User: My target is the Asgard group UPF0235 protein BAJATHORv1_20067, possibly just one domain of it: MTEEAAWDSESGTFLRVVVKPKSRERELIADIEQSWVVINLKSAARGGKANTELVKRVSKLFGLSTSEVLLVKGQRSREKIIQIYGLTAKEVMITLKASHKQ

The starting design is an 81-residue minibinder: SSAGLEEALRIAKRAYENGMTLGAIDRLESIVARNMADDDPVASLLRRQLRSARKNIRDPEKTRGNAKSLIMELKYALANQ

Backbone model:
Amino acid sequence: MTEEAAWDSESGTFLRVVVKPKSRERELIADIEQSWVVINLKSAARGGKANTELVKRVSKLFGLSTSEVLLVKGQRSREKIIQIYGLTAKEVMITLKASHKQ
Amino acid sequence: SSAGLEEALRIAKRAYENGMTLGAIDRLESIVARNMADDDPVASLLRRQLRSARKNIRDPEKTRGNAKSLIMELKYALANQ
């Protein structure tokens, strides 16, 4: 079990996220913690709309299609794991940090 | 060198404001190749954005997103020199 927010896989990177639904914050990245990234979403958690928004906004952040970002765990939980294809964990974390610093 | 990356940032900002062109992409690719190590993860991220911009050159909304990401990544690189 990893204690990092992002870790490599054969085809990309897993990223542990904690979602804040119904957020009024425009910025996607709320905070970068040791073991997870906190993400602001406008959608309510119910009905899968938050999951759709998460995939869409993360794919845009990384310049990927939505088919290259997969919600692999936590479909019904604020704590989720997503897979980001074609990027290393180091690349993922650099992008998150760059976005969070503006 | 920081001078090269500063030029790249200027090109990316212009592309964001005025539209991405193949000439801008080519120039940015050249600057990255000349100024960054091949295995630099920021260079890898920049090249990814440039490949996406080239693939989507006829889609202004996507290439504007690419330009925004290039600006963000170049600022990060300059701040961490």

How does it sit?

Reply: It has no reliable placement on the target, so no contacts can be assigned. Every structure and binding effect here is computed, not measured.

User: Y76K swaps an aromatic ring for a positive charge in binder helix 4. Good idea or bad idea?

Reply: Bad idea; predicted binding drops. The placement stays uncertain, leaving no contacts to explain why.

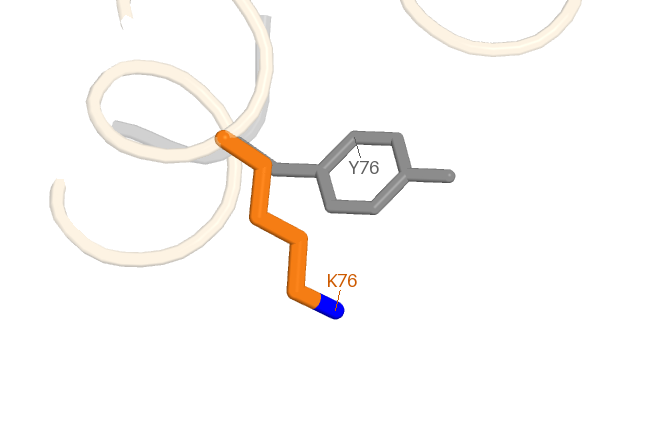
Y76K, with the old binder overlaid on the new pose, old side chain gray and new orange; target residues, blue in close-ups, are too distant to appear. Only one of the repeated predictions is pictured each time, with dashes for its possible hydrogen bonds; the text follows the consensus of the predictions, so the two can differ.

User: Is M72F, a rigid ring replacing methionine in that helix, harmful or helpful?

Reply: Harmful, according to the prediction. The binder still finds no definite site.

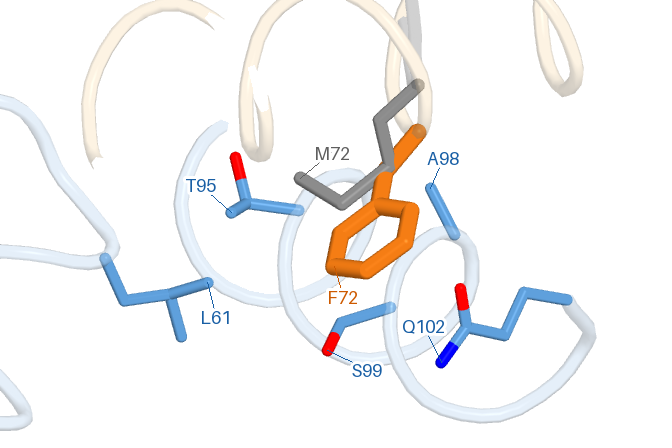
M72F near target Leu61, Thr95 and Ala98.

User: Is the P41L variant, in helix 3, worse than the parent sequence?

Reply: Yes, it is predicted to be worse. Leucine generally suits helices better than proline, but the docking remains unresolved.

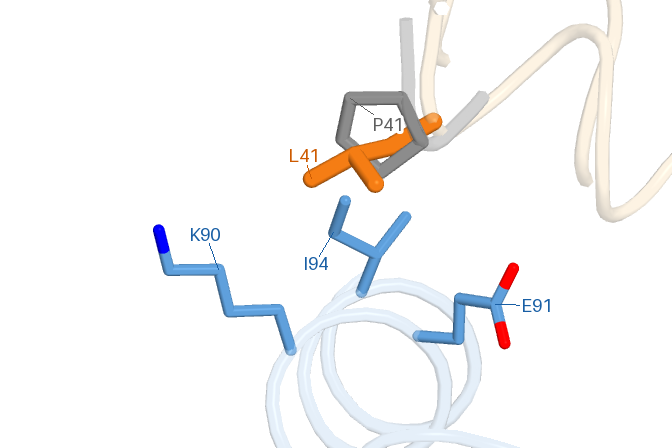
P41L near target Lys90, Glu91 and Ile94.

User: What's the verdict on R48Y/E73D/Y76Q, spanning both helices?

Reply: Unfavourable, with weaker computed binding. No dependable pose emerges, and the three effects can't be separated.

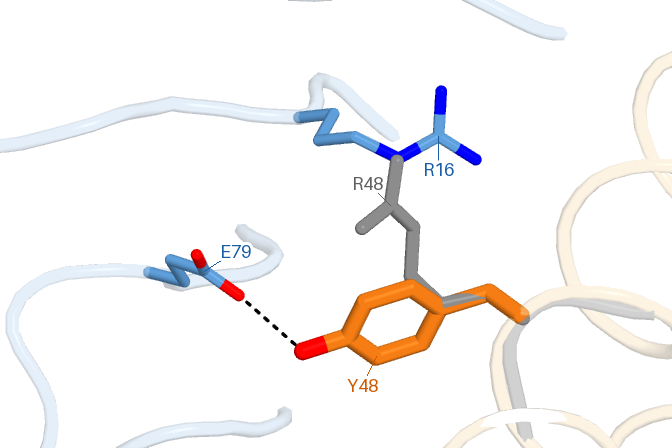
R48Y near target Arg16 and Glu79, with the old binder overlaid on the new pose.

User: Quick check on L45R/R48K, adding positive charge to helix 3: gain, loss, or wash?

Reply: A predicted loss, again without a trustworthy interface to interpret.

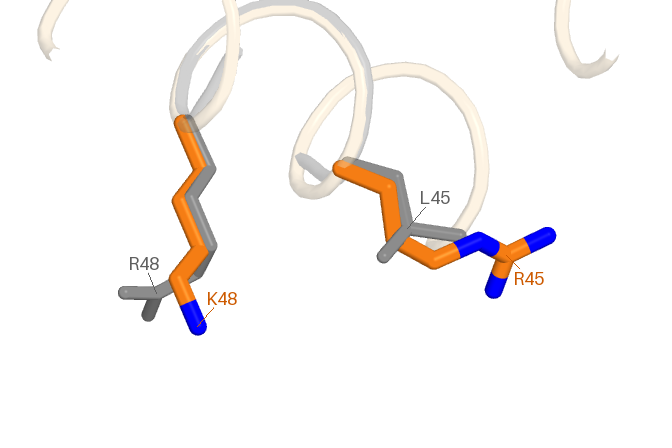
L45R/R48K, with the old binder overlaid on the new pose and no target residue in range.

User: And P41W/R48K/Q49E, all in helix 3: good idea or bad?

Reply: Bad idea; modelled affinity falls. The binder remains unplaced, so the starting design is still the parent sequence.

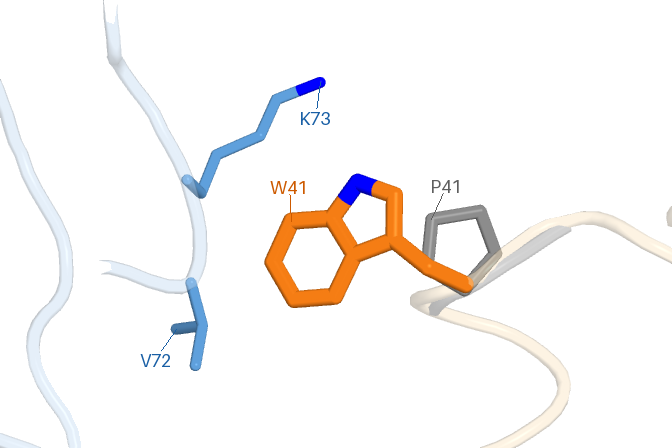
P41W near target Val72 and Lys73, with the old binder overlaid on the new pose.

User: Is Q49H, an amide exchanged for a ring in helix 3, harmful or helpful?

Reply: Helpful, the prediction says. A well-defined pose appears, with His49 against target Phe62. The flat ring may give that hydrophobic residue a better partner than glutamine does. This variant becomes the parent sequence.

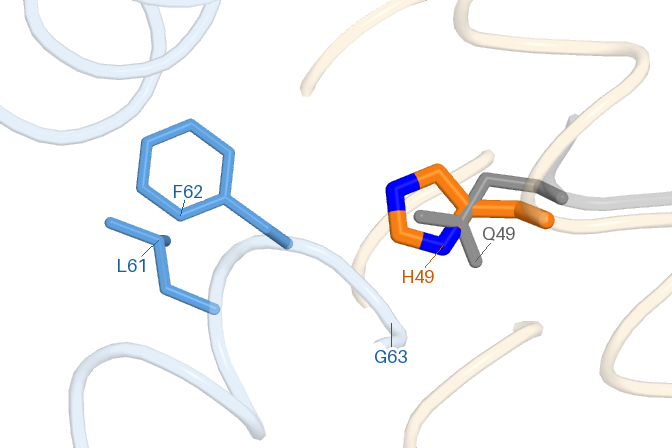
Q49H beside target Leu61, Phe62 and Gly63.

User: In that pose, binder Leu45 rests on target Glu91 and Ile94. Binder Arg48 lies against target Leu64 and Leu87 and hydrogen-bonds to the Gly86 backbone. Is L45H/R48M worse than the parent sequence?

Reply: Yes, far worse in predicted binding, and the pose becomes uncertain again. Histidine is more polar than leucine and methionine cannot donate arginine's hydrogen bond, so either could be responsible.

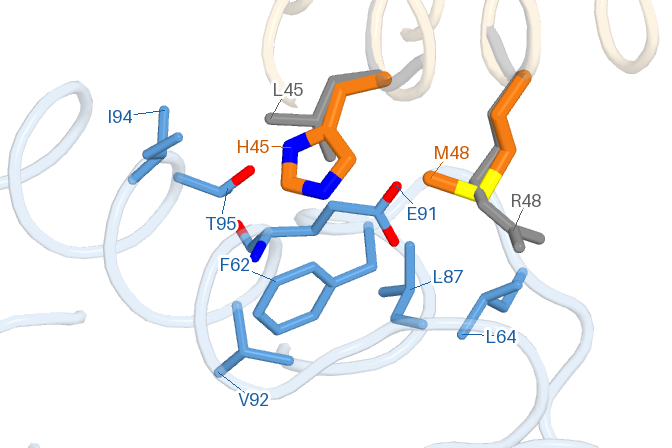
L45H/R48M overlaid on the earlier pose, near target Leu64, Leu87, Glu91 and Ile94.

User: Binder Met72 contacts target Leu61, Ala98, Ser99 and Gln102. What's the verdict on M72K?

Reply: Unfavourable: computed binding weakens and the placement becomes unreliable. Perhaps this parent sequence depends on methionine's nonpolar contact with target Leu61.

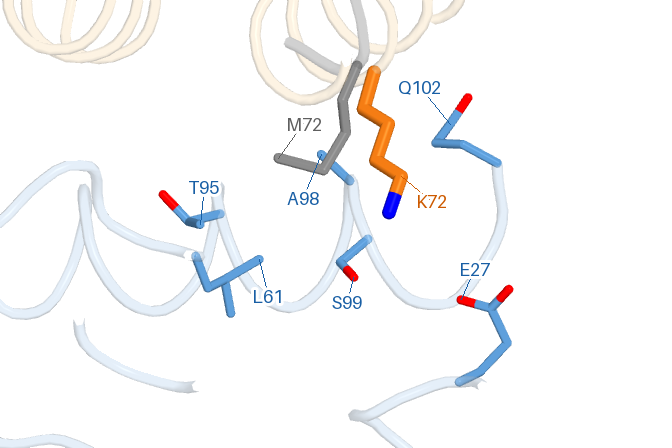
M72K near target Glu27, Leu61, Ala98 and Ser99.

User: Binder Pro41 touches target Lys90 and Ile94, Ser69 grazes target Lys60 and Leu61, and Glu73 hydrogen-bonds to target Thr95. P41D/S69M/E73L: gain, loss, or wash?

Reply: A large predicted gain, and all three carry forward. Asp41 keeps proline's contacts and forms a salt bridge with target Lys90, despite the like charge of Glu91 nearby. Met69 settles against target Leu61, while Leu73 only brushes target Ile94 and Ala98. Binder Val42 loses target Ile94, and Met72 loses Leu61. Charge pairing and Met69's nonpolar contact plausibly help, but no mutation is isolated.

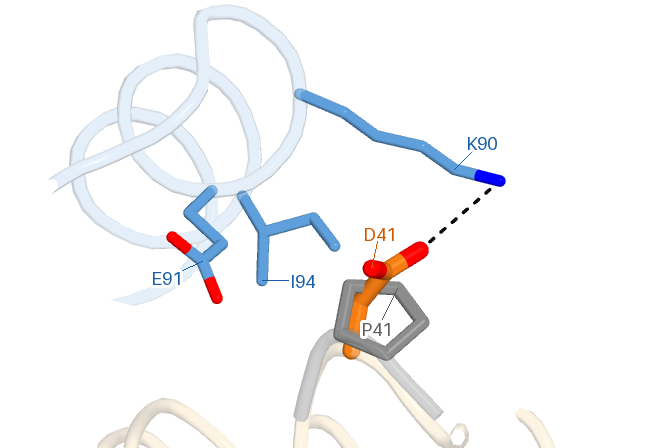
P41D beside target Lys90, Glu91 and Ile94.

User: Given how lightly Leu73 meets target Ile94 and Ala98, is L73M a good idea or a bad one?

Reply: Bad idea; predicted binding drops sharply. Met73 reaches target Thr95, but added contact need not mean a better fit. Its longer chain may sit awkwardly in these surroundings.

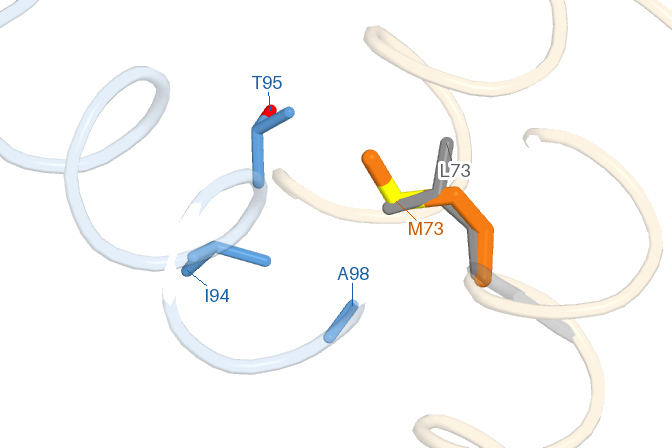
L73M beside target Ile94, Thr95 and Ala98.

User: Binder Met72 now rests on target Ala98 and Gln102, with Leu73 as before. Is M72T/L73M harmful or helpful?

Reply: Neither, apparently: computed binding is about level, and the parent sequence stays. Both new residues touch target Ala98. The smaller threonine seems to offset the cost of L73M, possibly by letting methionine lie away from Thr95.

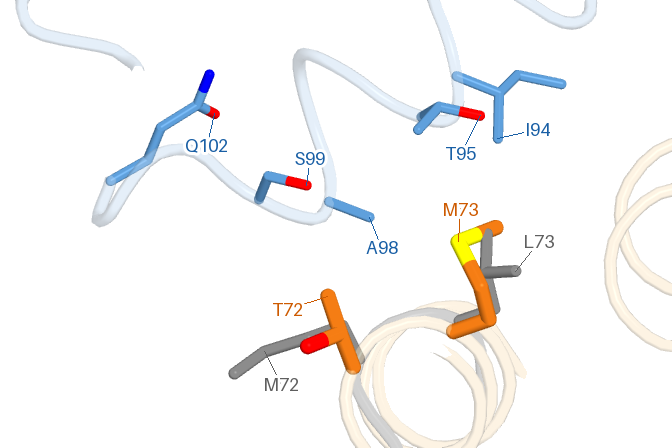
M72T/L73M near target Ile94, Thr95, Ala98 and Ser99.

User: Binder Asp39, in a loop, has no lasting target contact, and Met72 still touches target Ala98 and Gln102. Is D39S/M72K worse than the parent sequence?

Reply: No, it is predicted to be far better, and both mutations are kept. Ser39 makes no stable contact either. Lys72 forms a salt bridge with target Glu27, lies along Ala98 and Ser99, and hydrogen-bonds to the Ser99 backbone.

M72K alone was unfavourable earlier. Binder Met69 now covers target Leu61, which may free position 72 for polar interactions, though D39S could also contribute.

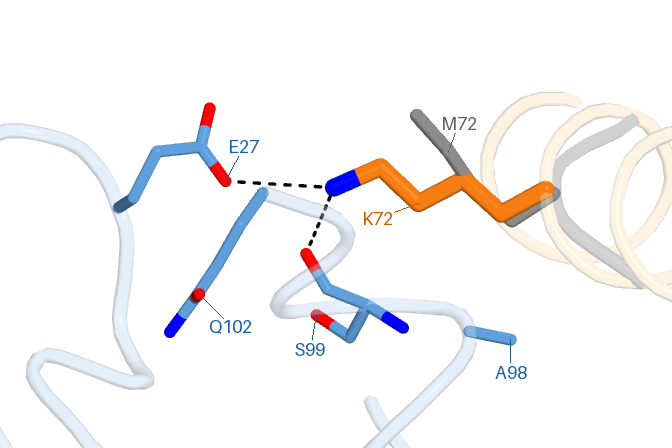
M72K beside target Glu27, Ala98, Ser99 and Gln102.

User: Binder Ser44 hydrogen-bonds to target Glu91, and Leu45 contacts Glu91 and Ile94. Binder His49 meets target Phe62 and hydrogen-bonds to the Leu61 backbone. What's the verdict on S44K/L45R/H49Y?

Reply: Unfavourable, with weaker modelled binding. Lys44 touches target Glu91 without the hydrogen bond. Arg45 leaves target Ile94 and hydrogen-bonds to Thr95 and the Phe62 backbone, while Tyr49 keeps histidine's interactions and extends to Gly63. Binder Arg48 abandons target Leu64, Gly86 and Leu87 for a salt bridge with Glu68. The bulkier side chains may displace it, costing more than they add.

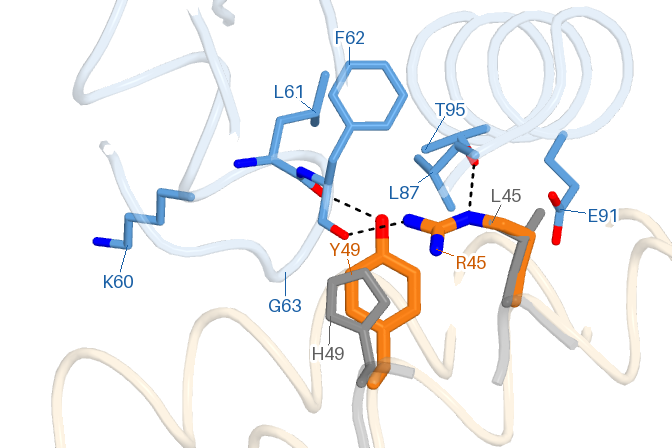
L45R/H49Y near target Leu61, Phe62, Leu87, Glu91 and Thr95.

User: In the parent sequence, Arg48 holds target Leu64, Gly86 and Leu87, while Leu73 skims target Ile94, Thr95 and Ala98. R48E/L73Y: gain, loss, or wash?

Reply: A predicted loss. Glu48 has no steady partner, and Tyr73 hydrogen-bonds to target Thr95. The binder shifts, Ser44 and His49 lose their hydrogen bonds, and its Lys68 approaches the like-charged target Lys60. Losing arginine's anchor is a plausible cause, but so is tyrosine's bulk.

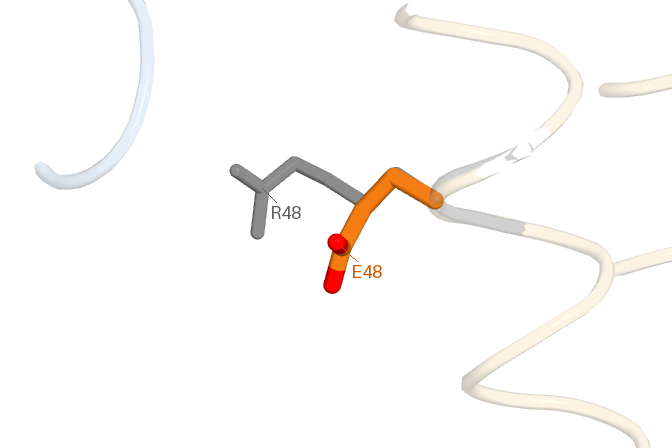
R48E, with the old binder overlaid on the new pose and no target residue in range.

User: R48Q/M69W changes that same arginine, plus the methionine on target Leu61. Good idea or bad?

Reply: Bad idea; expected affinity falls steeply. Gln48 keeps target Leu64 and hydrogen-bonds to the Gly63 backbone, but misses Gly86 and Leu87. Trp69 spreads across target Leu61, Thr95 and Ser99, while binder Lys72 no longer lies against Ala98 and Ser99. Glutamine may be too short, tryptophan too large, or both.

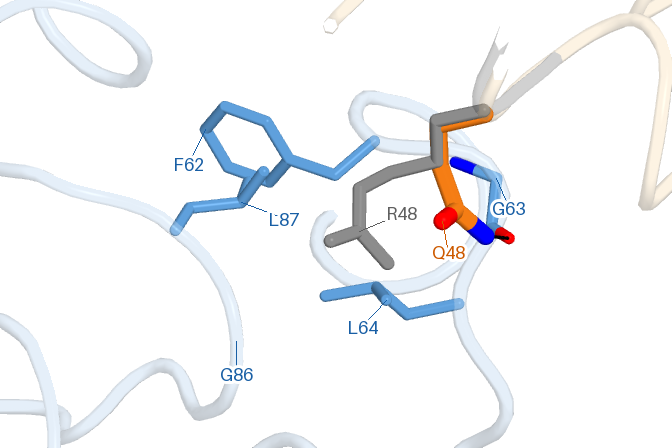
R48Q near target Gly63, Leu64, Gly86 and Leu87.

User: Binder Tyr76 lies on target Ile94 and Ala98. Is Y76N harmful or helpful?

Reply: Harmful, by the prediction. Asn76 keeps no consistent contact, probably because a short, polar side chain cannot cover that nonpolar patch as the ring does.

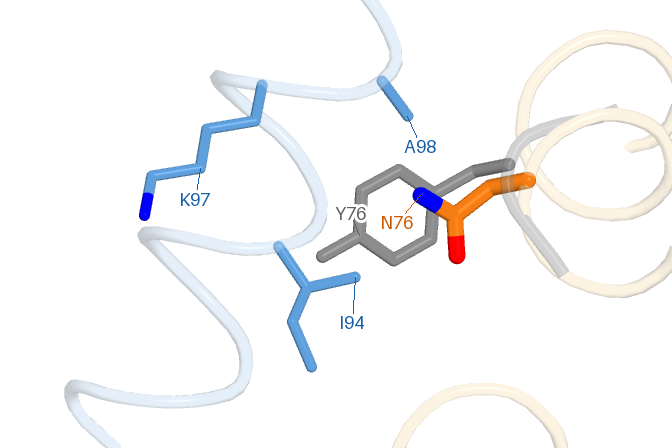
Y76N near target Ile94, Lys97 and Ala98.

User: Which design comes out best overall?

Reply: The one carrying D39S/P41D/Q49H/S69M/M72K/E73L, with a confidently modelled interface and far better predicted binding than the start: SSAGLEEALRIAKRAYENGMTLGAIDRLESIVARNMADSDDVASLLRRHLRSARKNIRDPEKTRGNAKMLIKLLKYALANQ

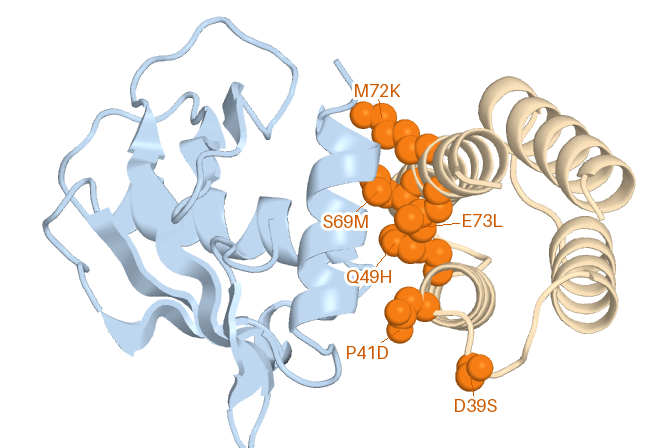
The final complex, target pale blue and binder pale orange, with side chains that differ from the start as orange spheres.

User: So what does this target want from a binder?

Reply: The predictions favor two helices with nonpolar contacts in the middle and matched charges around them, although many positions only change in combination.

In binder helix 3, they favor a leucine-like residue at 45 for target Ile94, and histidine at 49 for Phe62 and the Leu61 backbone. Position 48 suits arginine, long enough to cross target Leu64 and Leu87 and donate a hydrogen bond to Gly86. Binder Asp41 pairs with target Lys90, while the small Ser44 and Ser52 meet target Glu91 and Gly63, respectively.

In helix 4, they favor methionine at 69 for target Leu61, a lightly touching leucine at 73, and an aromatic ring at 76 over target Ile94 and Ala98. Binder Glu61 pairs with target Lys60, and binder Lys68 and Lys72 with target Glu27, though Lys72 succeeds only alongside the other retained mutations.

They argue against replacing or displacing Arg48, putting polar residues at 45 or 76, and adding bulk at 69 or 73 merely to touch more of the target.